Biochemist: The target is acyloxyacyl hydrolase from Acidithiobacillaceae: MRYPFLSLCRPMLRSGSFIALSLLAPAAQAVQIMGNSAPYLSVGAGVFNLVGAVNAYGYNHTPAEINVEYQTGDKLYGIGFAWGLLANSDGGVDGYGGLYSNIALTPHWILTPLAALSGYRQGSSKDLGSTFLFRLELGLAYQLDNGSRVGLKIAHLSNGDLYARNPGENEVLLTYAFPLD

The starting minibinder is: DDELDELVDALDDVLEKLLEKAKKKGLGGAAQLYERFKNQDPFGMIIVRLVFIAFLATILEAADEDERRRR

Folding the sequences together gives this model.
């Protein structure tokens, strides 16, 4: 009985899952891929190597992280370019660049997927099995009247089994993004 | 546990349909790319699924819109 709290909250979790799925259904019918805009600069803070992942490689820390990401305003078929940097409190640093999109679920809620190539220097942070990694992100943010966006971002780093070891890591960040005129 | 398993199953159903649609449109490489990430930890696999679903939905909607304009 590893998760007794989750068992006791089962009816609430089922109701929460149904509500979450219901909120997604209208967005699927009205999803709009956003085109050209001002470029954005996003700043994020949160955690690297989120607790709960299987520790197969002897590292069991969840250091604090900061992230900065530039997102181009010019897009092709709703696909833009983004690049960014993260640094964590265990000295890990990752720089990445790749493709992103903005998907308007409503006039205010914006979903932002990203897929990128990255270079990682571990410092005293987690050994991820290689310097070269793939980065995947999914952000959900509320766009304010001034164009700024406040939200959450989840991310995943792994090397896609291109190397002998592929431990991977997951991130959760609070984000603030603002347009660059 | 049971709630997380149901979510994973639902994501897998959506992803399978999107990957099949992508294959029919000549984007079969998406399934091969997804397989590169499939053996991640449980939380990583949720993130991978969500990102692939979001990108596939974006690309396929753009392709469907382009086909409608050509008519």
């Amino acid at each position: 009985m590893r998760y007794p709290f989750l068992s006791l909250c089962r009816p609430m979790l089922r109701s929460g899952s149904f509500i979450a799925l219901s909120l997604l259904a209208p967005a699927a019918q009205a999803v709009q891929i956003m085109g050209n805009s001002a470029p954005y600069l996003s700043v994020g803070a949160g955690v690297f190597n989120l607790v709960g992942a299987v520790n197969a490689y002897g590292y069991n820390h969840t250091p604090a992280e900061i992230n900065v990401e530039y997102q181009t305003g010019d897009k092709l078929y709703g696909i833009g370019f983004a690049w960014g940097l993260l640094a964590n409190s265990d000295g890990g640093v990752d720089g990445y660049g790749g493709l992103y999109s903005n998907i308007a679920l409503t006039p205010h809620w914006i979903l932002t997927p990203l897929a990128a190539l990255s270079g990682y220097r571990q410092g005293s942070s987690k050994d991820l099995g290689s310097t070269f990694l793939f980065r995947l992100e999914l952000g959900l943010a509320y766009q304010l009247d001034n164009g700024s966006r406040v939200g959450l971002k989840i991310a995943h780093l792994s090397n896609g089994d291109l190397y002998a070891r592929n431990p991977g890591e997951n991130e959760v960040l609070l984000t603030y993004a603002f347009p660059l005129d | 546990d049971d709630e997380l398993d149901e979510l994973v199953d639902a994501l897998d159903d959506v992803l399978e349909k999107l990957l099949e649609k992508a294959k029919k449109k000549g984007l079969g490489g998406a399934a091969q790319l997804y397989e590169r990430f499939k053996n991640q930890d449980p939380f990583g696999m949720i993130i991978v699924r969500l990102v692939f679903i979001a990108f596939l939905a974006t690309i396929l909607e753009a392709a469907d819109e382009d086909e409608r304009r050509r008519r």

Structural biologist: Every structure and binding effect here is a computed prediction, plausible perhaps, but unmeasured.

Biochemist: Do the binder substitutions Phe43→Tyr and Leu50→Gln damage binding?

Structural biologist: They do; predicted binding suffers. In the binder's third helix, Phe43 rests against target Asn170, and Leu50 against target Leu138. The mutant cannot be placed reliably, so its contacts are unknown. Both substitutions add polar groups that may be costly to bury. The starting design remains the template, our best so far.

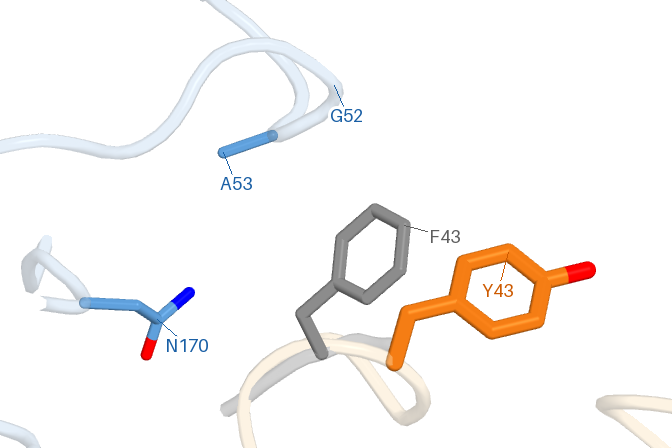
Phe43→Tyr overlaid on the template pose, with the old side chain gray, the new one orange, and target Gly52, Ala53 and Asn170 blue. These views use one predicted model apiece and draw its polar contacts as dashes; the text goes by what most predictions agree on, which may be fewer bonds.

Biochemist: Would you keep or drop the mutant with Ala54→Tyr and Ala62→Phe?

Structural biologist: Drop it; modelled binding weakens. Both alanines are in helix 3, where Ala54 sits against target Pro113 and Ala62 grazes target Tyr77. No dependable pose emerges, but an aromatic ring may simply need more room than alanine leaves.

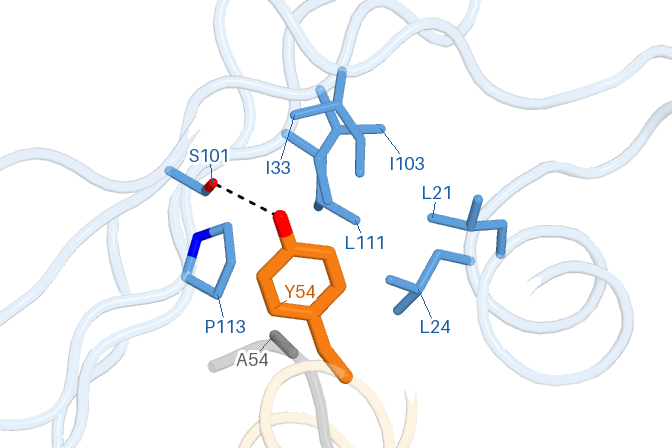
Ala54→Tyr with target Ile33, Ile103, Leu111 and Pro113.

Biochemist: Val51→Tyr with Glu61→Phe: good idea or bad?

Structural biologist: Bad idea; predicted binding drops. Binder Val51 lies on a target strand at Leu136 and Glu137, while binder Glu61 has no consistent partner. The mutant's placement is uncertain. Tyrosine could crowd that strand, though I cannot separate the two substitutions.

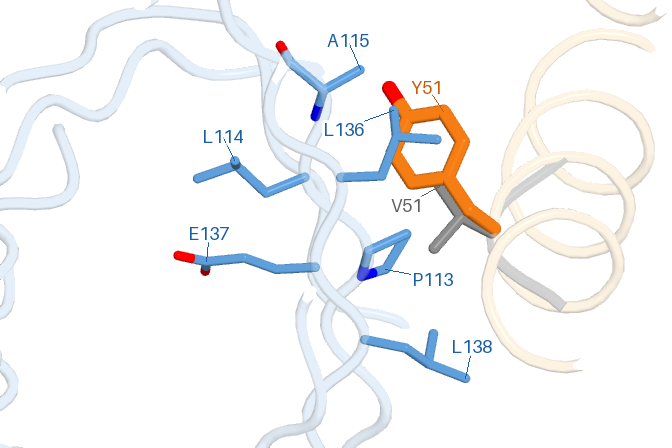
Val51→Tyr overlaid on the template pose, with target Pro113, Leu136, Glu137 and Leu138.

Biochemist: Do Gly44→Tyr and Phe52→Met improve recognition of the target?

Structural biologist: No, recognition is predicted to worsen. From helix 3, Gly44 just brushes target His156 and Asn170, and Phe52 skims target Leu136. With no trustworthy pose, I can only suggest that tyrosine blocks the close approach glycine allows, or that losing the Phe52 ring loosens the binder's own packing.

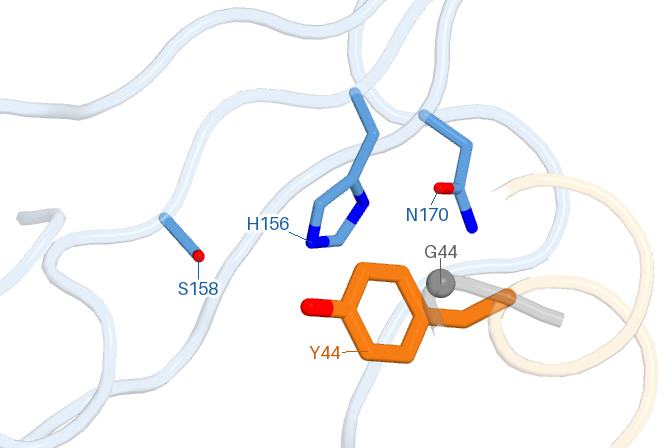
Gly44→Tyr with target His156, Ser158 and Asn170.

Biochemist: Assess whether Glu3→Tyr with Ile47→Leu harms binding.

Structural biologist: It does; computed binding declines. Glu3, in the binder's first helix, makes no lasting target contact, but Ile47 nestles among target Ile154, Ala155, His156 and Asn170. The new contacts are unresolved. Leucine is similarly hydrophobic but branches differently, so shape may matter here.

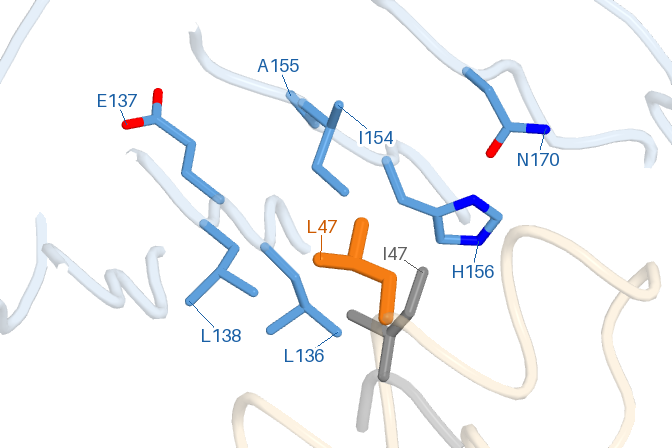
Ile47→Leu with target Ile154, Ala155, His156 and Asn170.

Biochemist: Is Asp2→Thr with Arg36→Pro one to keep or drop?

Structural biologist: Drop it; binding is expected to suffer. Binder Asp2 has no regular target partner, whereas Arg36, in helix 2, leans on a target loop at Gly160. The mutant finds no convincing position. Proline removes the long side chain and the backbone NH, which could both cost that contact and distort the helix.

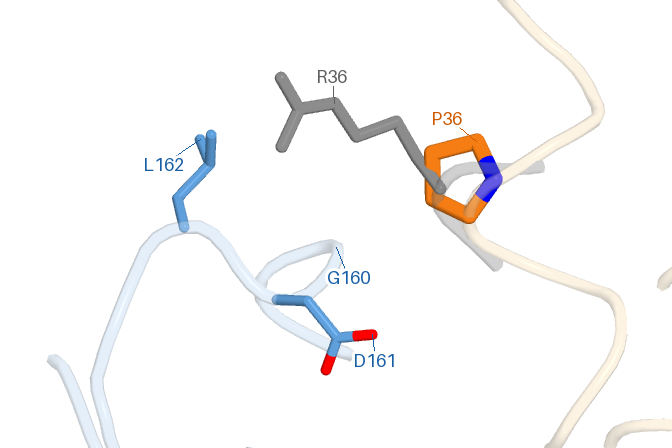
Arg36→Pro overlaid on the template pose, with target Gly160, Asp161 and Leu162.

Biochemist: How about Thr58→Val with Asp66→Glu, good or bad for binding?

Structural biologist: Good; predicted affinity rises sharply. In helix 3, Thr58 touches only target Ile33, while valine also meets target Ile79, Ser101 and Ile103. Swapping a hydroxyl for a methyl at nearly the same size plausibly suits this isoleucine-rich patch. Binder Asp66 has no steady partner, but glutamate, one methylene longer, hydrogen-bonds to target Tyr77. Either substitution could drive the gain, and both enter the template.

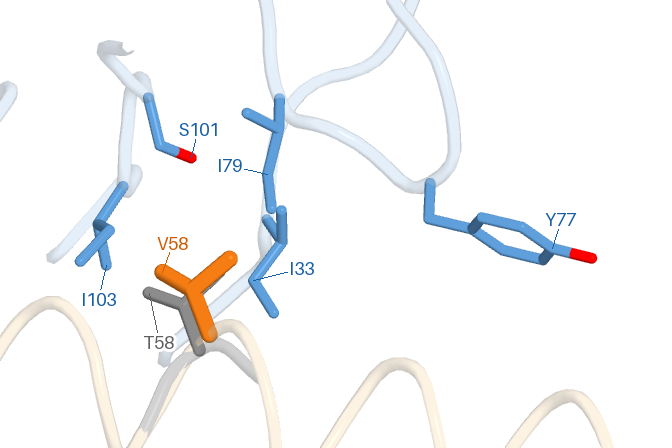
Thr58→Val with target Ile33, Tyr77, Ile79, Ser101 and Ile103.

Biochemist: Do Ala54→Met and Ile59→Met confer better recognition?

Structural biologist: No, modelled recognition is far worse. Binder Ala54 fits against target Pro113, and Ile59 only just reaches target Ile79. The mutant has no reliable pose. Like tyrosine earlier, methionine may be too large for position 54, although both come with a second substitution.

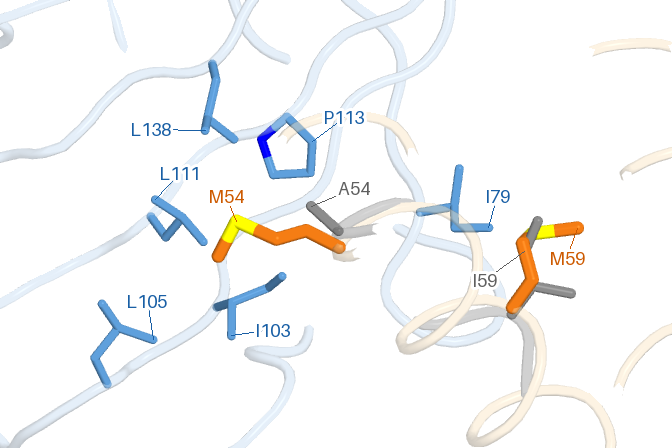
Ala54→Met and Ile59→Met overlaid on the template pose, with target Ile79, Ile103, Pro113 and Leu138.

Biochemist: Is binding damaged by Arg36→His with Phe55→Val?

Structural biologist: It isn't; predicted binding improves, and this becomes the template. Histidine preserves arginine's packing and hydrogen bond with the backbone of target Gly160. Binder Phe55 spreads over target Leu99, Tyr100, Pro113, Leu114 and Ala115, whereas valine merely grazes Pro113.

The pose also shifts. In the binder's loop, Asn39 gains a hydrogen bond to target Asp161, and Gln40 to the backbone of target Asn166. Binder Glu66 now also lies against target Tyr77, while Val48 loses target Leu136. Perhaps removing the ring lets the binder settle better overall, but histidine may contribute too.

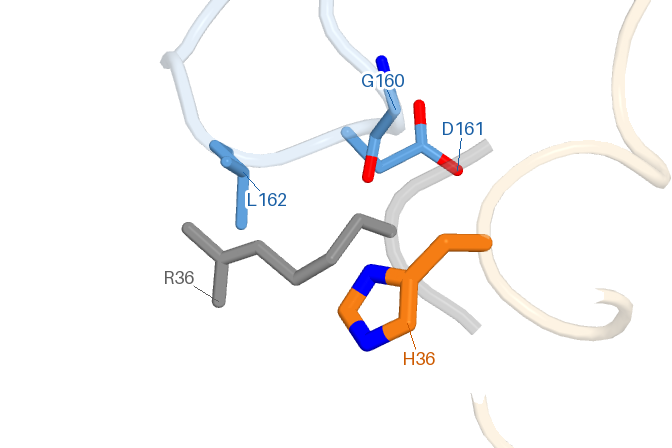
Arg36→His with target Gly160, Asp161 and Leu162.

Biochemist: Would you retain or discard Glu6→Asp with Phe43→Tyr?

Structural biologist: Discard it; computed binding falls steeply. Glu6, in helix 1, has no stable target contact, but Phe43 in this template is surrounded by the target's Leu50, Val51, Asn170 and Val172. The mutant's docking is unclear. That largely nonpolar site may disfavor a hydroxyl, which fits the earlier Tyr43 mutant too.

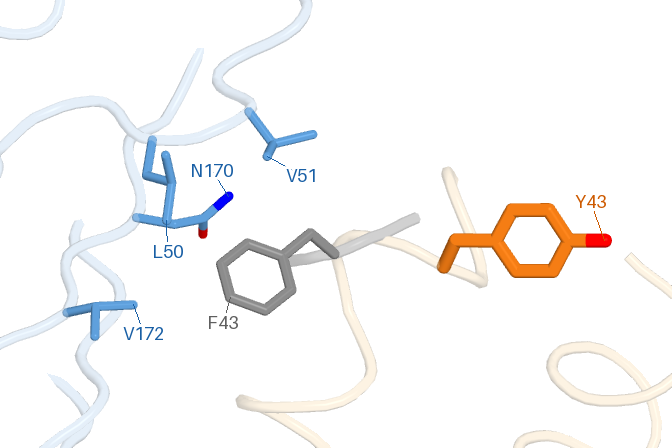
Phe43→Tyr overlaid on the template pose, with target Leu50, Val51, Asn170 and Val172.

Biochemist: Glu6→Lys plus Gln40→Glu: a good move or a bad one?

Structural biologist: Neither, really; predicted binding holds about steady, and the template stays. Binder position 6 still has no steady partner. Glu40, like glutamine, lies against target His156 and hydrogen-bonds to it and Asn166, and it adds a bond to target Ser158. The pose shifts, bringing binder Val14 onto target Leu23, and binder Leu18 and Ile53 onto target Ala20, while Asn39 loses its bond to target Asp161. Gains and losses may cancel.

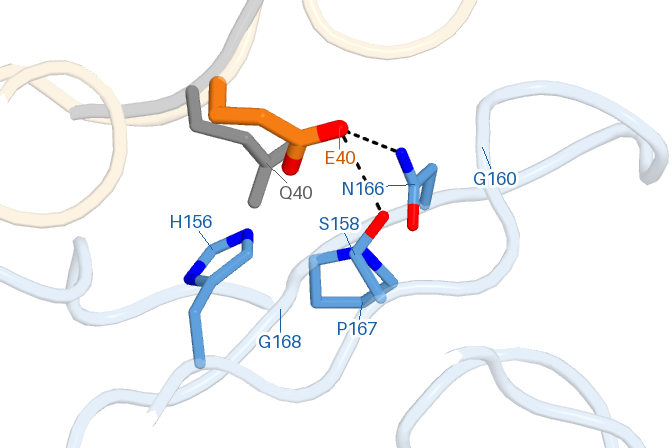
Gln40→Glu with target His156, Ser158 and Asn166.

Biochemist: Is the target recognized better with Ala54→Ser and Val55→Phe?

Structural biologist: No, predicted recognition is much poorer. Serine still touches target Pro113, and the restored phenylalanine regains its broad footprint around it. But the pose moves, and the binder's loop loses its hydrogen bonds to target Asp161 and Asn166, while binder Phe37 trades target Leu136 for Gly160. This fits the idea that the ring gains local packing at the loop's expense, though serine's polarity and weaker helix preference could also hurt.

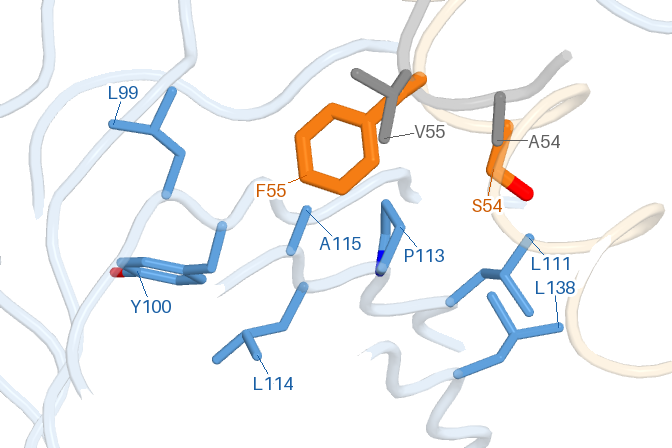
Val55→Phe and Ala54→Ser with target Leu99, Tyr100, Pro113, Leu114 and Ala115.

Biochemist: Tell me whether Asp41→Tyr and Phe43→Trp impair binding.

Structural biologist: They do; modelled binding suffers badly. Asp41, in the binder's loop, hydrogen-bonds to target Asn170, which binder Phe43 also touches. No credible pose shows what replaces this arrangement. Tyrosine probably cannot reproduce the short carboxylate's geometry, and tryptophan may overfill phenylalanine's site.

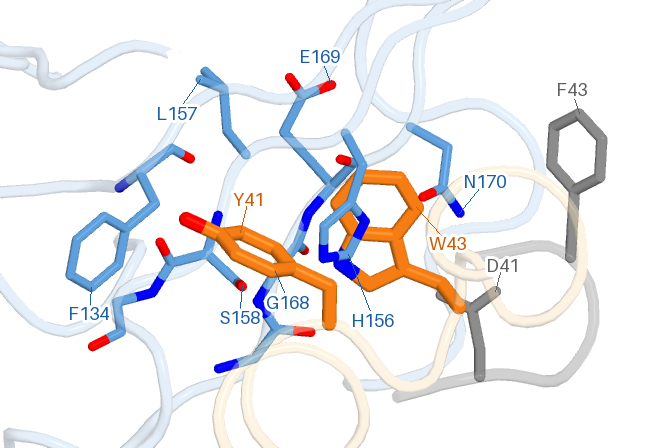
Phe43→Trp and Asp41→Tyr overlaid on the template pose, with target Phe134, His156, Ser158 and Asn170.

Biochemist: Keep or drop Glu3→Gln with Glu6→Phe?

Structural biologist: Drop it; predicted binding is far weaker. Neither helix 1 position holds a steady target contact, before or after. Binder Phe37 picks up target Gly160, and Asn39 loses its bond to target Asp161, but that bond also disappears in the roughly neutral Lys6 and Glu40 mutant. The contacts don't explain a loss this large.

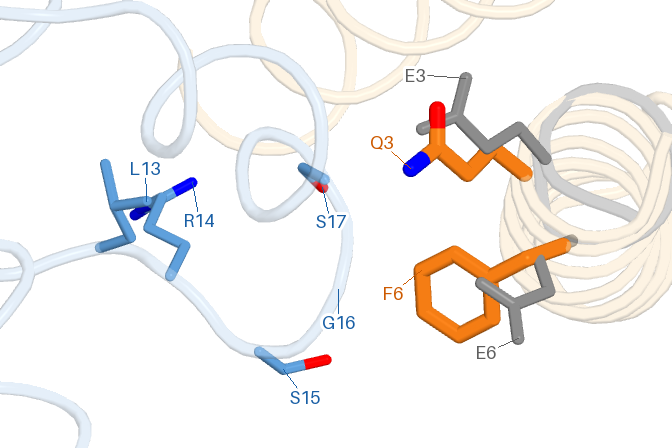
Glu6→Phe and Glu3→Gln with target Leu13 through Ser17.

Biochemist: Are Glu6→Tyr and Gln40→Tyr a good idea or a bad one?

Structural biologist: A bad one; expected affinity plunges. Binder Glu6 has no firm target contact, while Gln40 bridges target His156 and the Asn166 backbone. The mutant cannot be positioned with confidence. A rigid ring may fail where similarly sized glutamine and glutamate both fit, but the Phe6 mutant also fares poorly, so an aromatic at position 6 could share the blame.

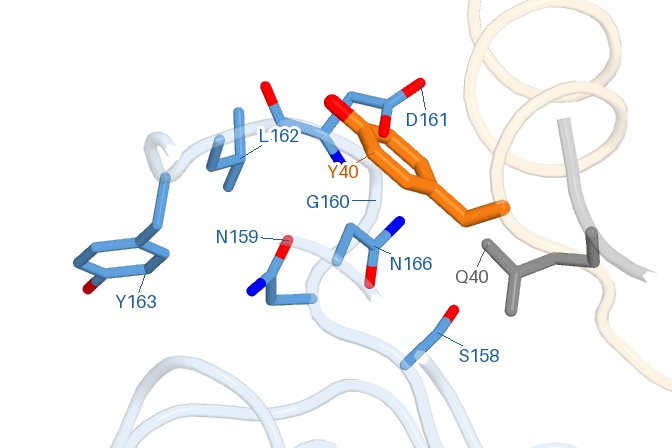
Gln40→Tyr overlaid on the template pose, with target Ser158, Gly160, Asp161 and Asn166.

Biochemist: Does Phe37→Asn with Ala62→Trp enhance recognition?

Structural biologist: No, computed recognition worsens greatly. Phe37, in helix 2, covers target Phe134 and Leu136, and Ala62 in this template sits against target Tyr77. The mutant's arrangement is uncertain. Small, polar asparagine would likely give up the hydrophobic packing, and tryptophan may collide with the tyrosine.

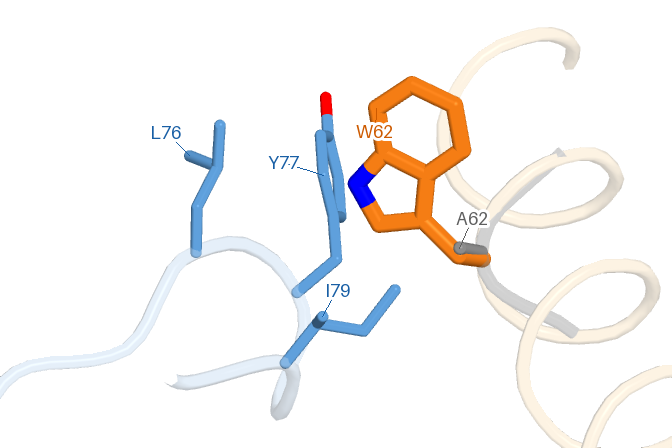
Ala62→Trp overlaid on the template pose, with target Leu76, Tyr77 and Ile79.

Biochemist: Which design comes out best overall?

Structural biologist: The template carrying Arg36→His, Phe55→Val, Thr58→Val and Asp66→Glu. It is predicted to bind far better than the starting design, with a confidently modelled interface.

Its sequence is: DDELDELVDALDDVLEKLLEKAKKKGLGGAAQLYEHFKNQDPFGMIIVRLVFIAVLAVILEAADEEERRRR

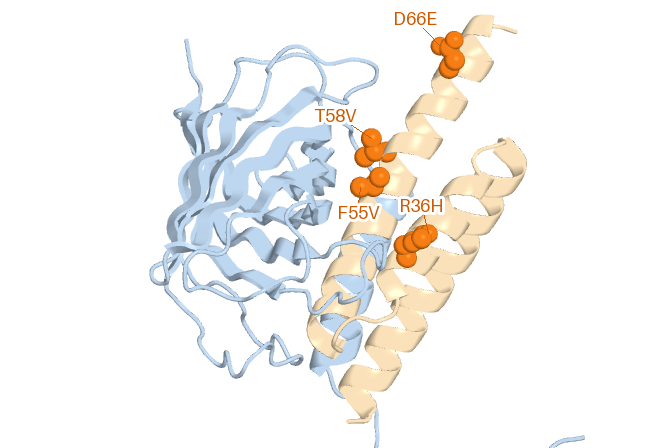
The whole final complex, with the target pale blue, the binder pale orange, and side chains that differ from the start as orange spheres.

Biochemist: What does this target want from a binder?

Structural biologist: The predictions favor a hydrophobic face on helix 3, closely sized to the target's strands. That means phenylalanine at binder position 43, isoleucine at 47 beside target Ile154 and His156, and aliphatic side chains at 50 and 51 over target Leu136 to Leu138. Further along, they favor alanine at 54 against target Pro113, a compact valine at 55, and valine at 58 in the isoleucine patch. From helix 2, Phe37 adds aromatic packing against target Phe134 and Leu136.

Polar contacts flank that face. At one end, binder histidine or arginine at 36 reaches target Gly160, glutamine or glutamate at 40 bonds to target His156 and Asn166, and Asp41 bonds to target Asn170. At the other, binder Ala62, Glu65, Glu66 and Arg69 gather around target Tyr77, with Glu66 and Arg69 hydrogen-bonding to it.

The predictions argue against extra bulk at binder positions 40, 41, 43, 44, 51, 54 and 62, polar groups in the hydrophobic face, proline at 36, and possibly aromatics at 6. Because the substitutions come in pairs, each preference is an inference. Overall, they favor side chains that let the hydrophobic face and both polar ends sit on the target together, even when a larger residue would touch more of it locally.